The surface that this antibody Fv covers on its target, a DUF5067 domain-containing protein from Limosilactobacillus, consists mostly of loops, with contributions from helices and strands. Acidic side chains lie among small and aliphatic residues. All complexes described here are computer models, and all binding outcomes are predictions drawn from them.

Target sequence: MTKVSFYNGLTADDKKLIVFDYEITNKTNKQIDAIAGWQAVFKAYQSNPNTAGELTVGALPADTSEQILNDQTQTIKKGGTVHCRAAYELASDTKNVTLKAYKGDGGRYLGKHVYKIGTFQDQEFDVGVN

Starting Fv: VH: QVQLQESGPGLVAPSQSLSITCTVSGFSLTSHGVNWVRQPPGKGLEWLGMITRFGYTAYNSALKSRLSISKDNSKSQVFLKMNSLHTDDTARYYCARLENSGLYYWGQGTTVTVSS VL: DIVLTQSPASLSASVGETVTITCRASGNVLNLMAWYQQKQGKSPQLLVYYADNLEDGVPSRFSGSGSGTQYSLKINSLQPDDFGSYYCQHNYARFTFGGGTKLEIK

Modelled complex:
């Protein structure tokens, strides 16, 4: 299951992000790097009349849990499942984000999903942290 | 232009708390966050933590039980507090701000010595 | 946290040589790697961001490269002004610095 969120101001570099929360399960006898697995399959885009519109990978938001941070950087054993995050810097606050899937790095196009820009996690700021 | 300047106590006794202030100018703390980095004498750089423009914090996991970062947007000040000091907390402490996913803007740093 | 292992810890080279400093991450940092130069008694200075983007004003003899868990800083045609310490740093998830490389000019 993939959950999609939009962040503003919760990153180390203050970028606006689209963030994907997902699970990955290693069903193989090989070592799997969860981050490399996502990056080999998925690329994110926003429409741009001048370029291909591929989005830059972004830093993880400040609210990312210790378990996600620790688990996604580990090699996944056969039968293991980890929760992971992938973040991308938005080029536009308003245009849809297209997530395209490929059969491995450089492989056959498998399809896409289009996400409308949702509510950013930069709601009216709670002064309790000031 | 963008500037950061650290101000700290110089000498602190072990087991006490450290408080350092980072005063910024040339930008608003509502538009950019601030990072804290320290460097023990003769050793490398160590990231301590950060506070975002909206006040969320993240910390070096090895130190997070002793660290607190806060800010006052109206005074353009960011505060670092570290409890339960040890002599190996002796270091130069820097505040720094990201630009393009790198720490481009640095203060000059302030030296804190932890000694009885 | 992701650990960055920097190699070598110290390096001596002659003016005009090409040197390479490496940084190995314990997990994938997705090219969110920066490189810094630090002169004795000074604050660090950003050289490279996003693994291979050279900061404005940095001489073109510096270059960064790498992906995944392996990154490098290369200095072509070493100059006397290049003496100092070099650090890698990722900002993908909870920032971490490498241990540093002290570059001495013969």
């Amino acid at each position: 299951m993939t959950k999609v969120s939009f962040y503003n101001g919760l990153t180390a570099d203050d970028k606006k992000l689209i963030v994907f929360d997902y699970e990955i399960t290693n069903k193989t006898n090989k070592q799997i790097d969860a981050i490399a697995g996502w990056q080999a399959v998925f690329k994110a885009y926003q429409s741009n009349p001048n370029t291909a519109g591929e989005l830059t990978v972004g830093a993880l938001p400040a609210d990312t849990s210790e378990q996600i941070l620790n688990d996604q950087t580990q090699t996944i054993k056969k039968g293991g499942t980890v929760h992971c995050r992938a973040a991308y810097e938005l080029a536009s606050d308003t245009k849809n984000v297209t997530l395209k899937a490929y059969k491995g790095d450089g492989g056959r196009y498998l399809g896409k999903h289009v996400y409308k820009i949702g509510t950013f996690q930069d709601q009216e700021f709670d002064v309790g942290v000031n | 232009q963008v500037q950061l300047q650290e101000s700290g106590p110089g000498l602190v006794a072990p087991s006490q708390s450290l408080s350092i202030t980072c005063t910024v100018s040339g930008f608003s703390l509502t538009s950019h966050g601030v990072n804290w980095v320290r460097q023990p004498p003769g050793k490398g750089l160590e990231w301590l933590g950060m506070i975002t423009r909206f006040g969320y914090t993240a910390y070096n996991s090895a130190l997070k039980s002793r660290l607190s970062i806060s800010k006052d947007n109206s005074k353009s000040q960011v505060f670092l507090k570290m409890n339960s000091l040890h002599t190996d907390d002796t270091a130069r402490y820097y505040c720094a701000r990201l630009e393009n996913s790198g720490l481009y803007y640095w203060g000059q740093g302030t030296t804190v010595t932890v000694s009885s | 946290d992701i650990v960055l292992t920097q190699s070598p810890a110290s390096l001596s080279a002659s003016v005009g040589e090409t040197v390479t400093i490496t940084c190995r991450a314990s997990g994938n940092v997705l090219n969110l790697m920066a490189w810094y130069q630090q002169k004795q008694g000074k604050s660090p200075q950003l050289l490279v961001y996003y693994a291979d983007n050279l900061e404005d004003g940095v001489p073109s003899r510096f270059s960064g490269s790498g992906s995944g868990t392996q990154y490098s800083l290369k200095i072509n045609s070493l100059q006397p002004d290049d003496f100092g310490s070099y650090y890698c740093q990722h900002n993908y998830a909870r920032f971490t610095f490498g241990g540093g490389t002290k570059l001495e000019i013969k």

Binder residues are marked HC (heavy chain) or LC (light chain), and unmarked residues belong to the target. Numbering runs sequentially along each chain and follows no antibody scheme. Each mutant is built on and compared with the current lead, initially the starting Fv.

HC T52I replaces a CDR-H2 threonine that hydrogen-bonds to the Gly9 backbone and rests against Leu10 and Thr11. The mutant's predicted classification is affinity-neutral, and the lead is unchanged. Isoleucine keeps only the Leu10 contact, while HC Tyr56 gains one with Asp63. The threonine hydrogen bond appears dispensable, or its loss is offset.

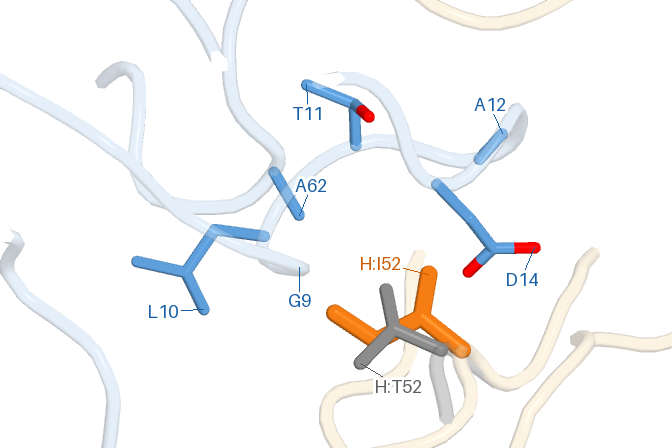
HC T52I near Gly9, Leu10 and Thr11, with the old side chain gray, the new one orange and target residues blue. These views use one predicted model apiece and draw its polar contacts as dashes; the description keeps to bonds found in a majority of the models.

In HC G33E + LC L30Y + LC Y92H, the original glycine, in CDR-H1, bonds through its backbone to Asp14, and the CDR-L1 leucine touches Ile35, Gln39 and Val57. The CDR-L3 tyrosine lies against Leu60, pairs with its backbone and hydrogen-bonds to Gln72. Computed for this mutant: far weaker binding. No reliable pose emerges, so repulsion between the glutamate and Asp14 is only a possible cause.

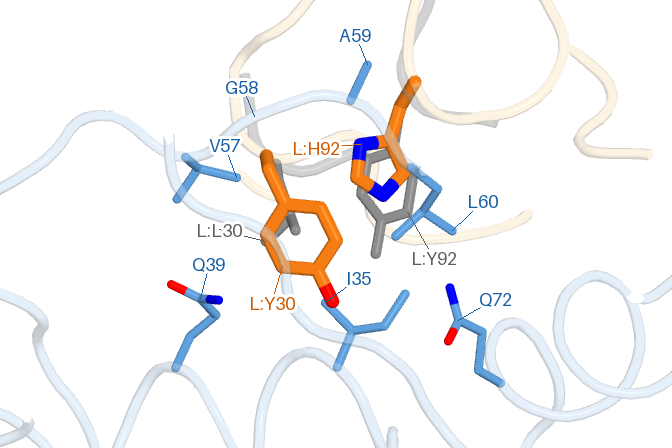
LC Y92H + LC L30Y laid onto the lead's pose, near Ile35, Val57, Leu60 and Gln72.

HC R53M + HC Y56A + LC L30T alters the same leucine and two CDR-H2 residues: an arginine hydrogen-bonded to Asn8 and a tyrosine lying against Leu10 and Phe125. All told, the mutant is predicted to bind far more weakly. It cannot be placed with confidence, although the smaller alanine and threonine plausibly sacrifice hydrophobic contact.

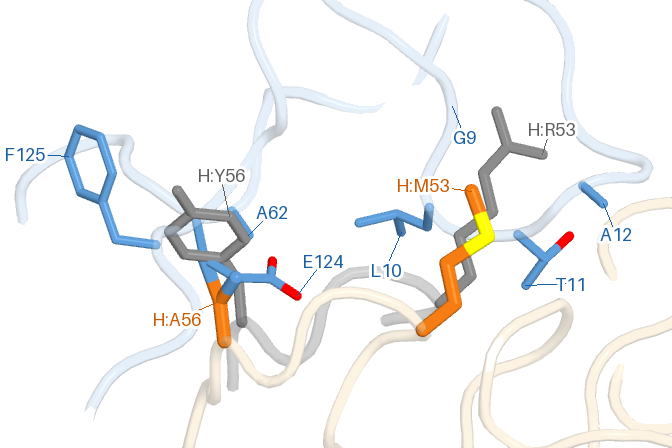
HC R53M + HC Y56A near Gly9, Leu10 and Phe125.

LC N28S + LC Y50W + LC Y92H changes the CDR-L1 asparagine on Ile35, the CDR-L2 tyrosine on Thr56 and the tyrosine that reaches Gln72. Introducing these replacements sharply decreases predicted affinity. Serine and tryptophan keep their predecessors' partners, and histidine holds Leu60 but loses Gln72. The shorter ring probably cannot span that distance, though any of the replacements could contribute to the decline.

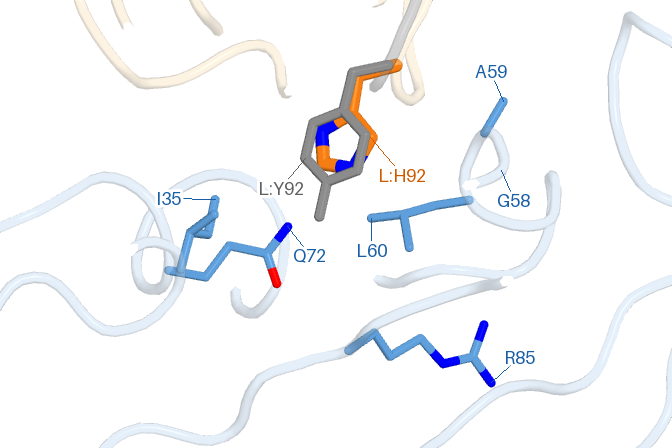
LC Y92H near Leu60 and Gln72.

HC G33R + HC S101R + LC L30F replaces the glycine at Asp14, a CDR-H3 serine that grazes Asp13 and Glu89, and the leucine on Ile35, Gln39 and Val57. Its predicted classification is affinity-reducing. HC Arg33 forms a salt bridge with Asp14, HC Arg101 forms one with Glu89, and phenylalanine keeps the leucine's partners. However, the pose shifts, and HC Arg53 and HC Phe54 lose Asn8. Accommodating the added bulk may cost more than the charge pairs return.

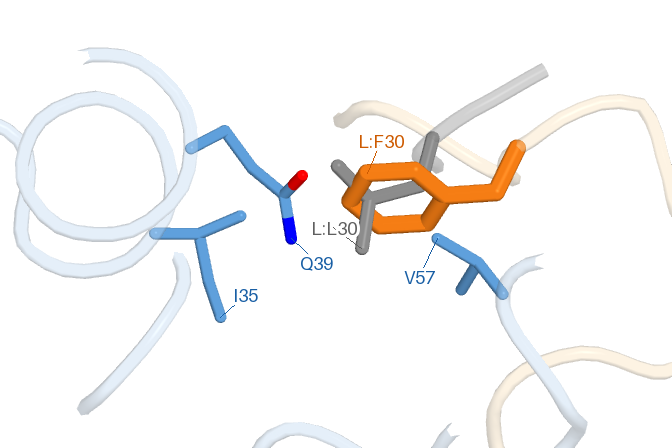
LC L30F beside Ile35, Gln39 and Val57.

HC G33A + HC Y56N + LC Y92A changes the glycine at Asp14, the tyrosine on Leu10 and Phe125, and the tyrosine on Leu60 and Gln72. Computed for this combination: weaker binding. In a shifted pose, HC Ala33 touches Ala12 instead of Asp14, HC Asn56 meets Glu124, and LC Ala92 retains only the backbone bond to Leu60. Lost aromatic packing is a likely contributor.

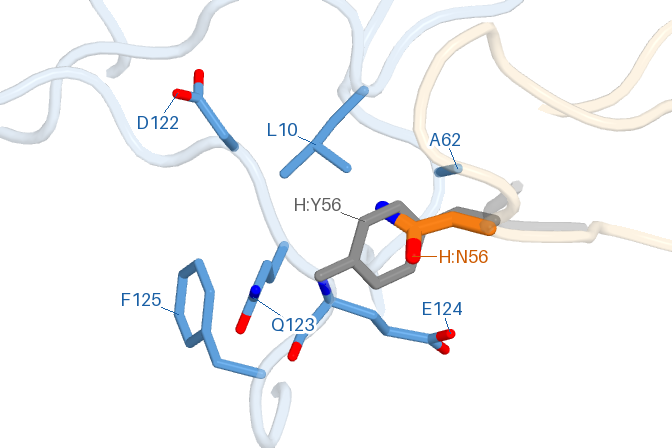
HC Y56N near Leu10, Glu124 and Phe125.

HC G55N + LC Y50F + LC R94E involves a CDR-H2 glycine that skims Phe125, the tyrosine on Thr56, and a CDR-L3 arginine that touches Leu69 and forms a salt bridge with Glu66. All told, the mutant is expected to bind more weakly. Phenylalanine keeps Thr56, but neither of the other new residues makes a lasting contact, and the pose moves. Reversing the charge opposite Glu66 probably turns attraction into repulsion.

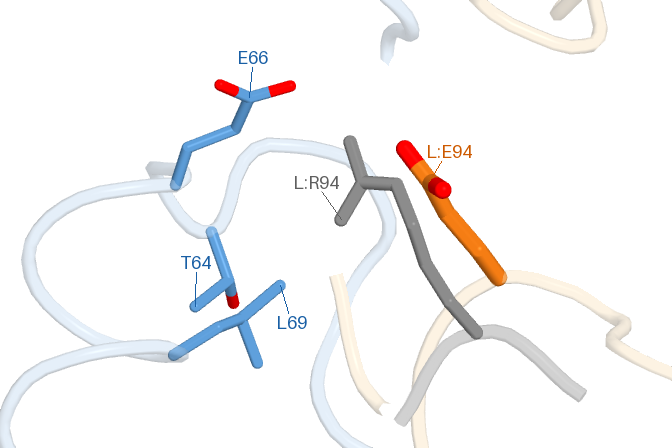
LC R94E near Thr64, Glu66 and Leu69.

HC S101E + LC L30M + LC Y50F replaces the serine near Asp13 and Glu89, the leucine on the Ile35 patch and the tyrosine on Thr56. Introducing them greatly decreases predicted affinity, so the starting Fv remains the current lead. There is no dependable pose to interpret, but a carboxylate would plausibly be unwelcome among these acidic neighbors.

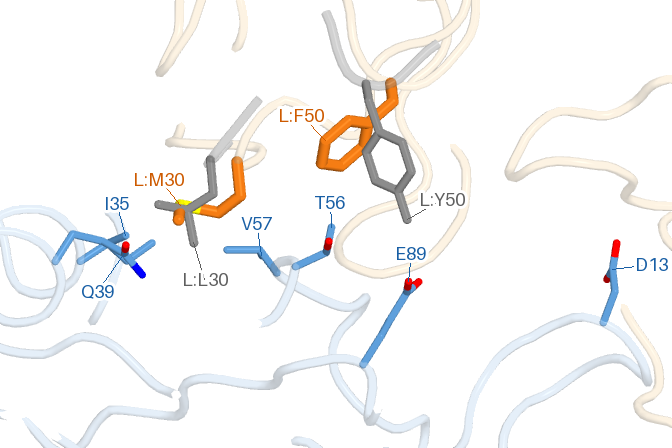
LC L30M + LC Y50F near Ile35, Gln39, Thr56 and Val57.

HC G33S changes only the glycine whose backbone bonds to Asp14. The predicted classification is affinity-enhancing, and this mutant becomes the current lead. Serine preserves the backbone bond and adds a side-chain hydrogen bond to the same aspartate. It seems to combine small size with a hydrogen-bond donor, which glutamate, arginine and alanine do not.

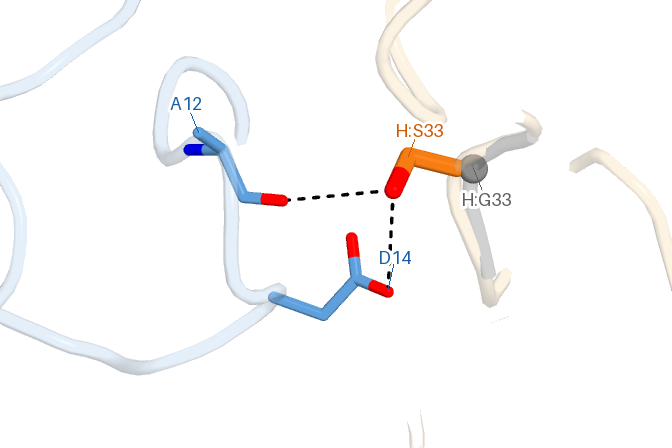
HC G33S beside Ala12 and Asp14.

HC S31A + HC Y56N + LC Y92W alters a CDR-H1 serine at the edge of Asp14, the tyrosine now covering Leu10, Ala62, Asp63 and Phe125, and the tyrosine bonded to Gln72. Computed for this mutant: much weaker binding. Alanine gains a backbone bond to Ala12, but asparagine touches only Glu124, and tryptophan lies against Ile35, Leu60 and Gln72 without the Gln72 hydrogen bond. HC Ser33 also loses Asp14. The new contacts apparently cannot repay these losses.

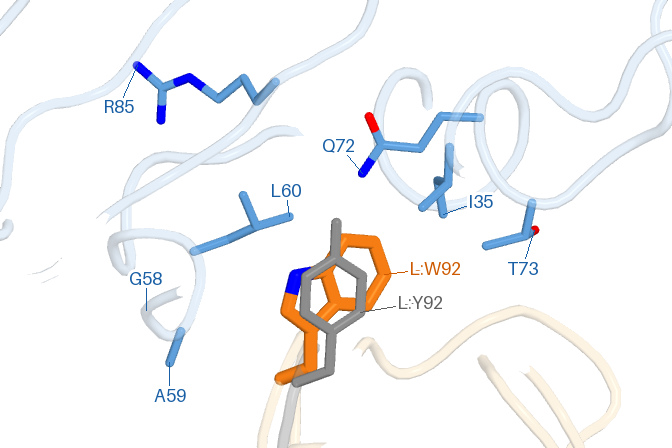
LC Y92W near Ile35, Leu60 and Gln72.

HC R53K + HC F54I + HC A58S lies wholly within CDR-H2. The arginine bonds to Asn8, and the alanine has no stable partner. The phenylalanine touches Asn8, Gly9 and Asp122 through Glu124, and shares a backbone bond with Phe125. All told, the mutant is predicted to bind more strongly, and it becomes the current lead. Lysine still bonds to Asn8 and also touches Gly9, while isoleucine fits among Gly9, Leu10, Asp122, Gln123 and Phe125. Serine makes no steady contact. Better hydrophobic packing may explain the gain, but no replacement is tested alone.

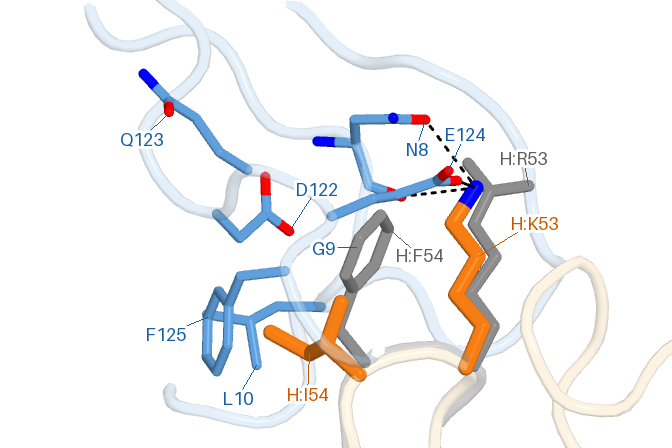
HC F54I + HC R53K near Asn8, Gly9, Leu10 and Phe125.

HC S33D + HC Y56F + LC Y92V replaces the serine bonded to Asp14 and the Ala12 backbone, the tyrosine on Leu10, Ala62 and Asp63, and the tyrosine on Leu60 and Gln72. Introducing this set steeply lowers predicted affinity. The pose is uncertain, but aspartate could repel Asp14, and a valine side chain cannot hydrogen-bond to Gln72.

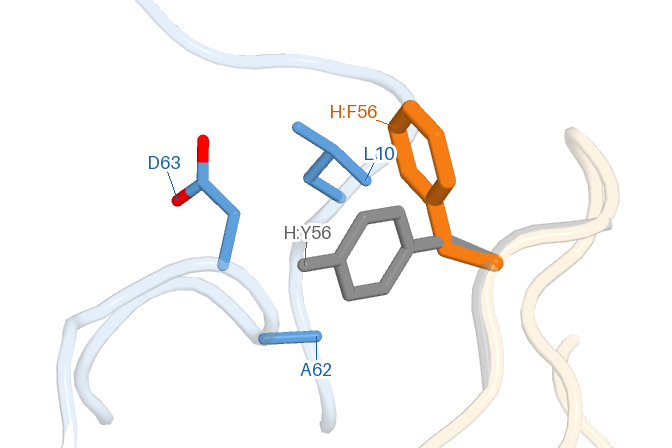
HC Y56F laid onto the lead's pose, near Leu10, Ala62 and Asp63.

HC L98Y + LC N91R + LC F95I changes a CDR-H3 leucine on Asp13 and, in CDR-L3, an asparagine brushing Ala59 and a phenylalanine on Ala12. Its predicted classification is affinity-enhancing, making it the current lead. Tyrosine covers Ala12 and Asp13, arginine forms salt bridges with Asp13 and Glu89, and isoleucine scarcely reaches Ala12. HC Ser33 and HC Met50 gain contact with Thr11, and HC Thr52 now packs against Gly9. Charge pairing and a closer fit to this loop probably help, although the credit belongs to the set.

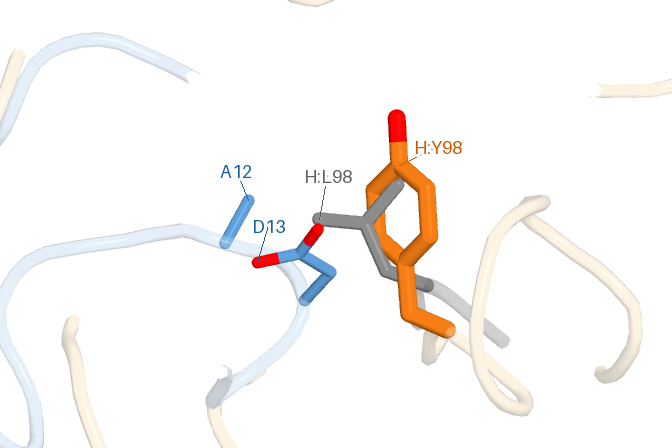
HC L98Y beside Ala12 and Asp13.

HC H32R replaces a CDR-H1 histidine in marginal contact with Asp14. Computed for this replacement: essentially unaltered binding, so the lead stands. Arginine remains just as peripheral, suggesting that a positive charge adds little unless it is positioned to pair with an acid.

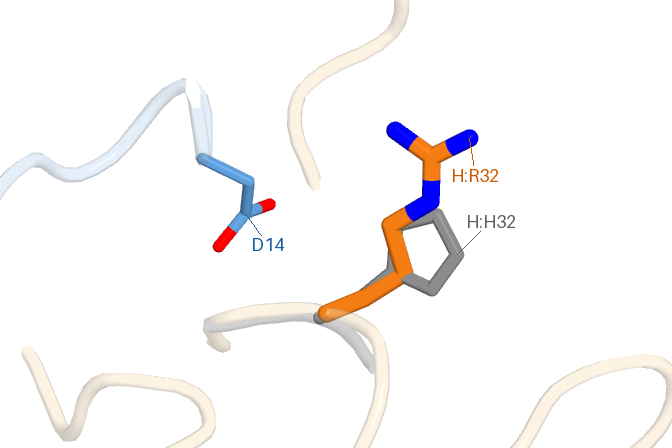
HC H32R near Asp14.

The best design carries HC G33S + R53K + F54I + A58S + L98Y and LC N91R + F95I. Its interface is modeled with confidence, and it is predicted to bind far more strongly than the starting Fv.

Final Fv: VH: QVQLQESGPGLVAPSQSLSITCTVSGFSLTSHSVNWVRQPPGKGLEWLGMITKIGYTSYNSALKSRLSISKDNSKSQVFLKMNSLHTDDTARYYCARYENSGLYYWGQGTTVTVSS VL: DIVLTQSPASLSASVGETVTITCRASGNVLNLMAWYQQKQGKSPQLLVYYADNLEDGVPSRFSGSGSGTQYSLKINSLQPDDFGSYYCQHRYARITFGGGTKLEIK

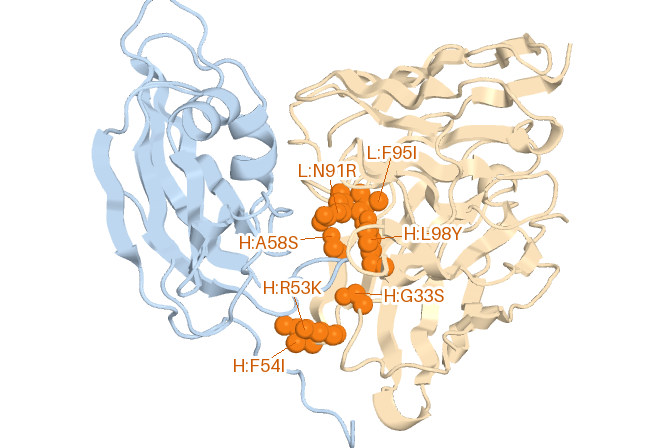
The final complex, with the target pale blue, the binder pale orange and side chains that differ from the start as orange spheres.

Against this target, the predictions favor a close fit along the loop from Asn8 to Asp14. The clearest preference is for a small hydrogen-bond donor, serine, at HC 33. With support only from combined replacements, they also favor lysine at HC 53 beside Asn8, a branched aliphatic residue at HC 54 against Leu10 and Phe125, tyrosine at HC 98 over Ala12 and Asp13, and arginine at LC 91 reaching Asp13 and Glu89.

Similar grouped evidence favors keeping HC Tyr56 on Leu10, LC Leu30 on the Ile35 patch, LC Tyr92 on Leu60 and Gln72, and LC Arg94 opposite Glu66. The predictions disfavor acidic side chains at HC 33, HC 101 and LC 94, all of which face target carboxylates, and bulky additions that gain salt bridges while displacing the rest of the interface.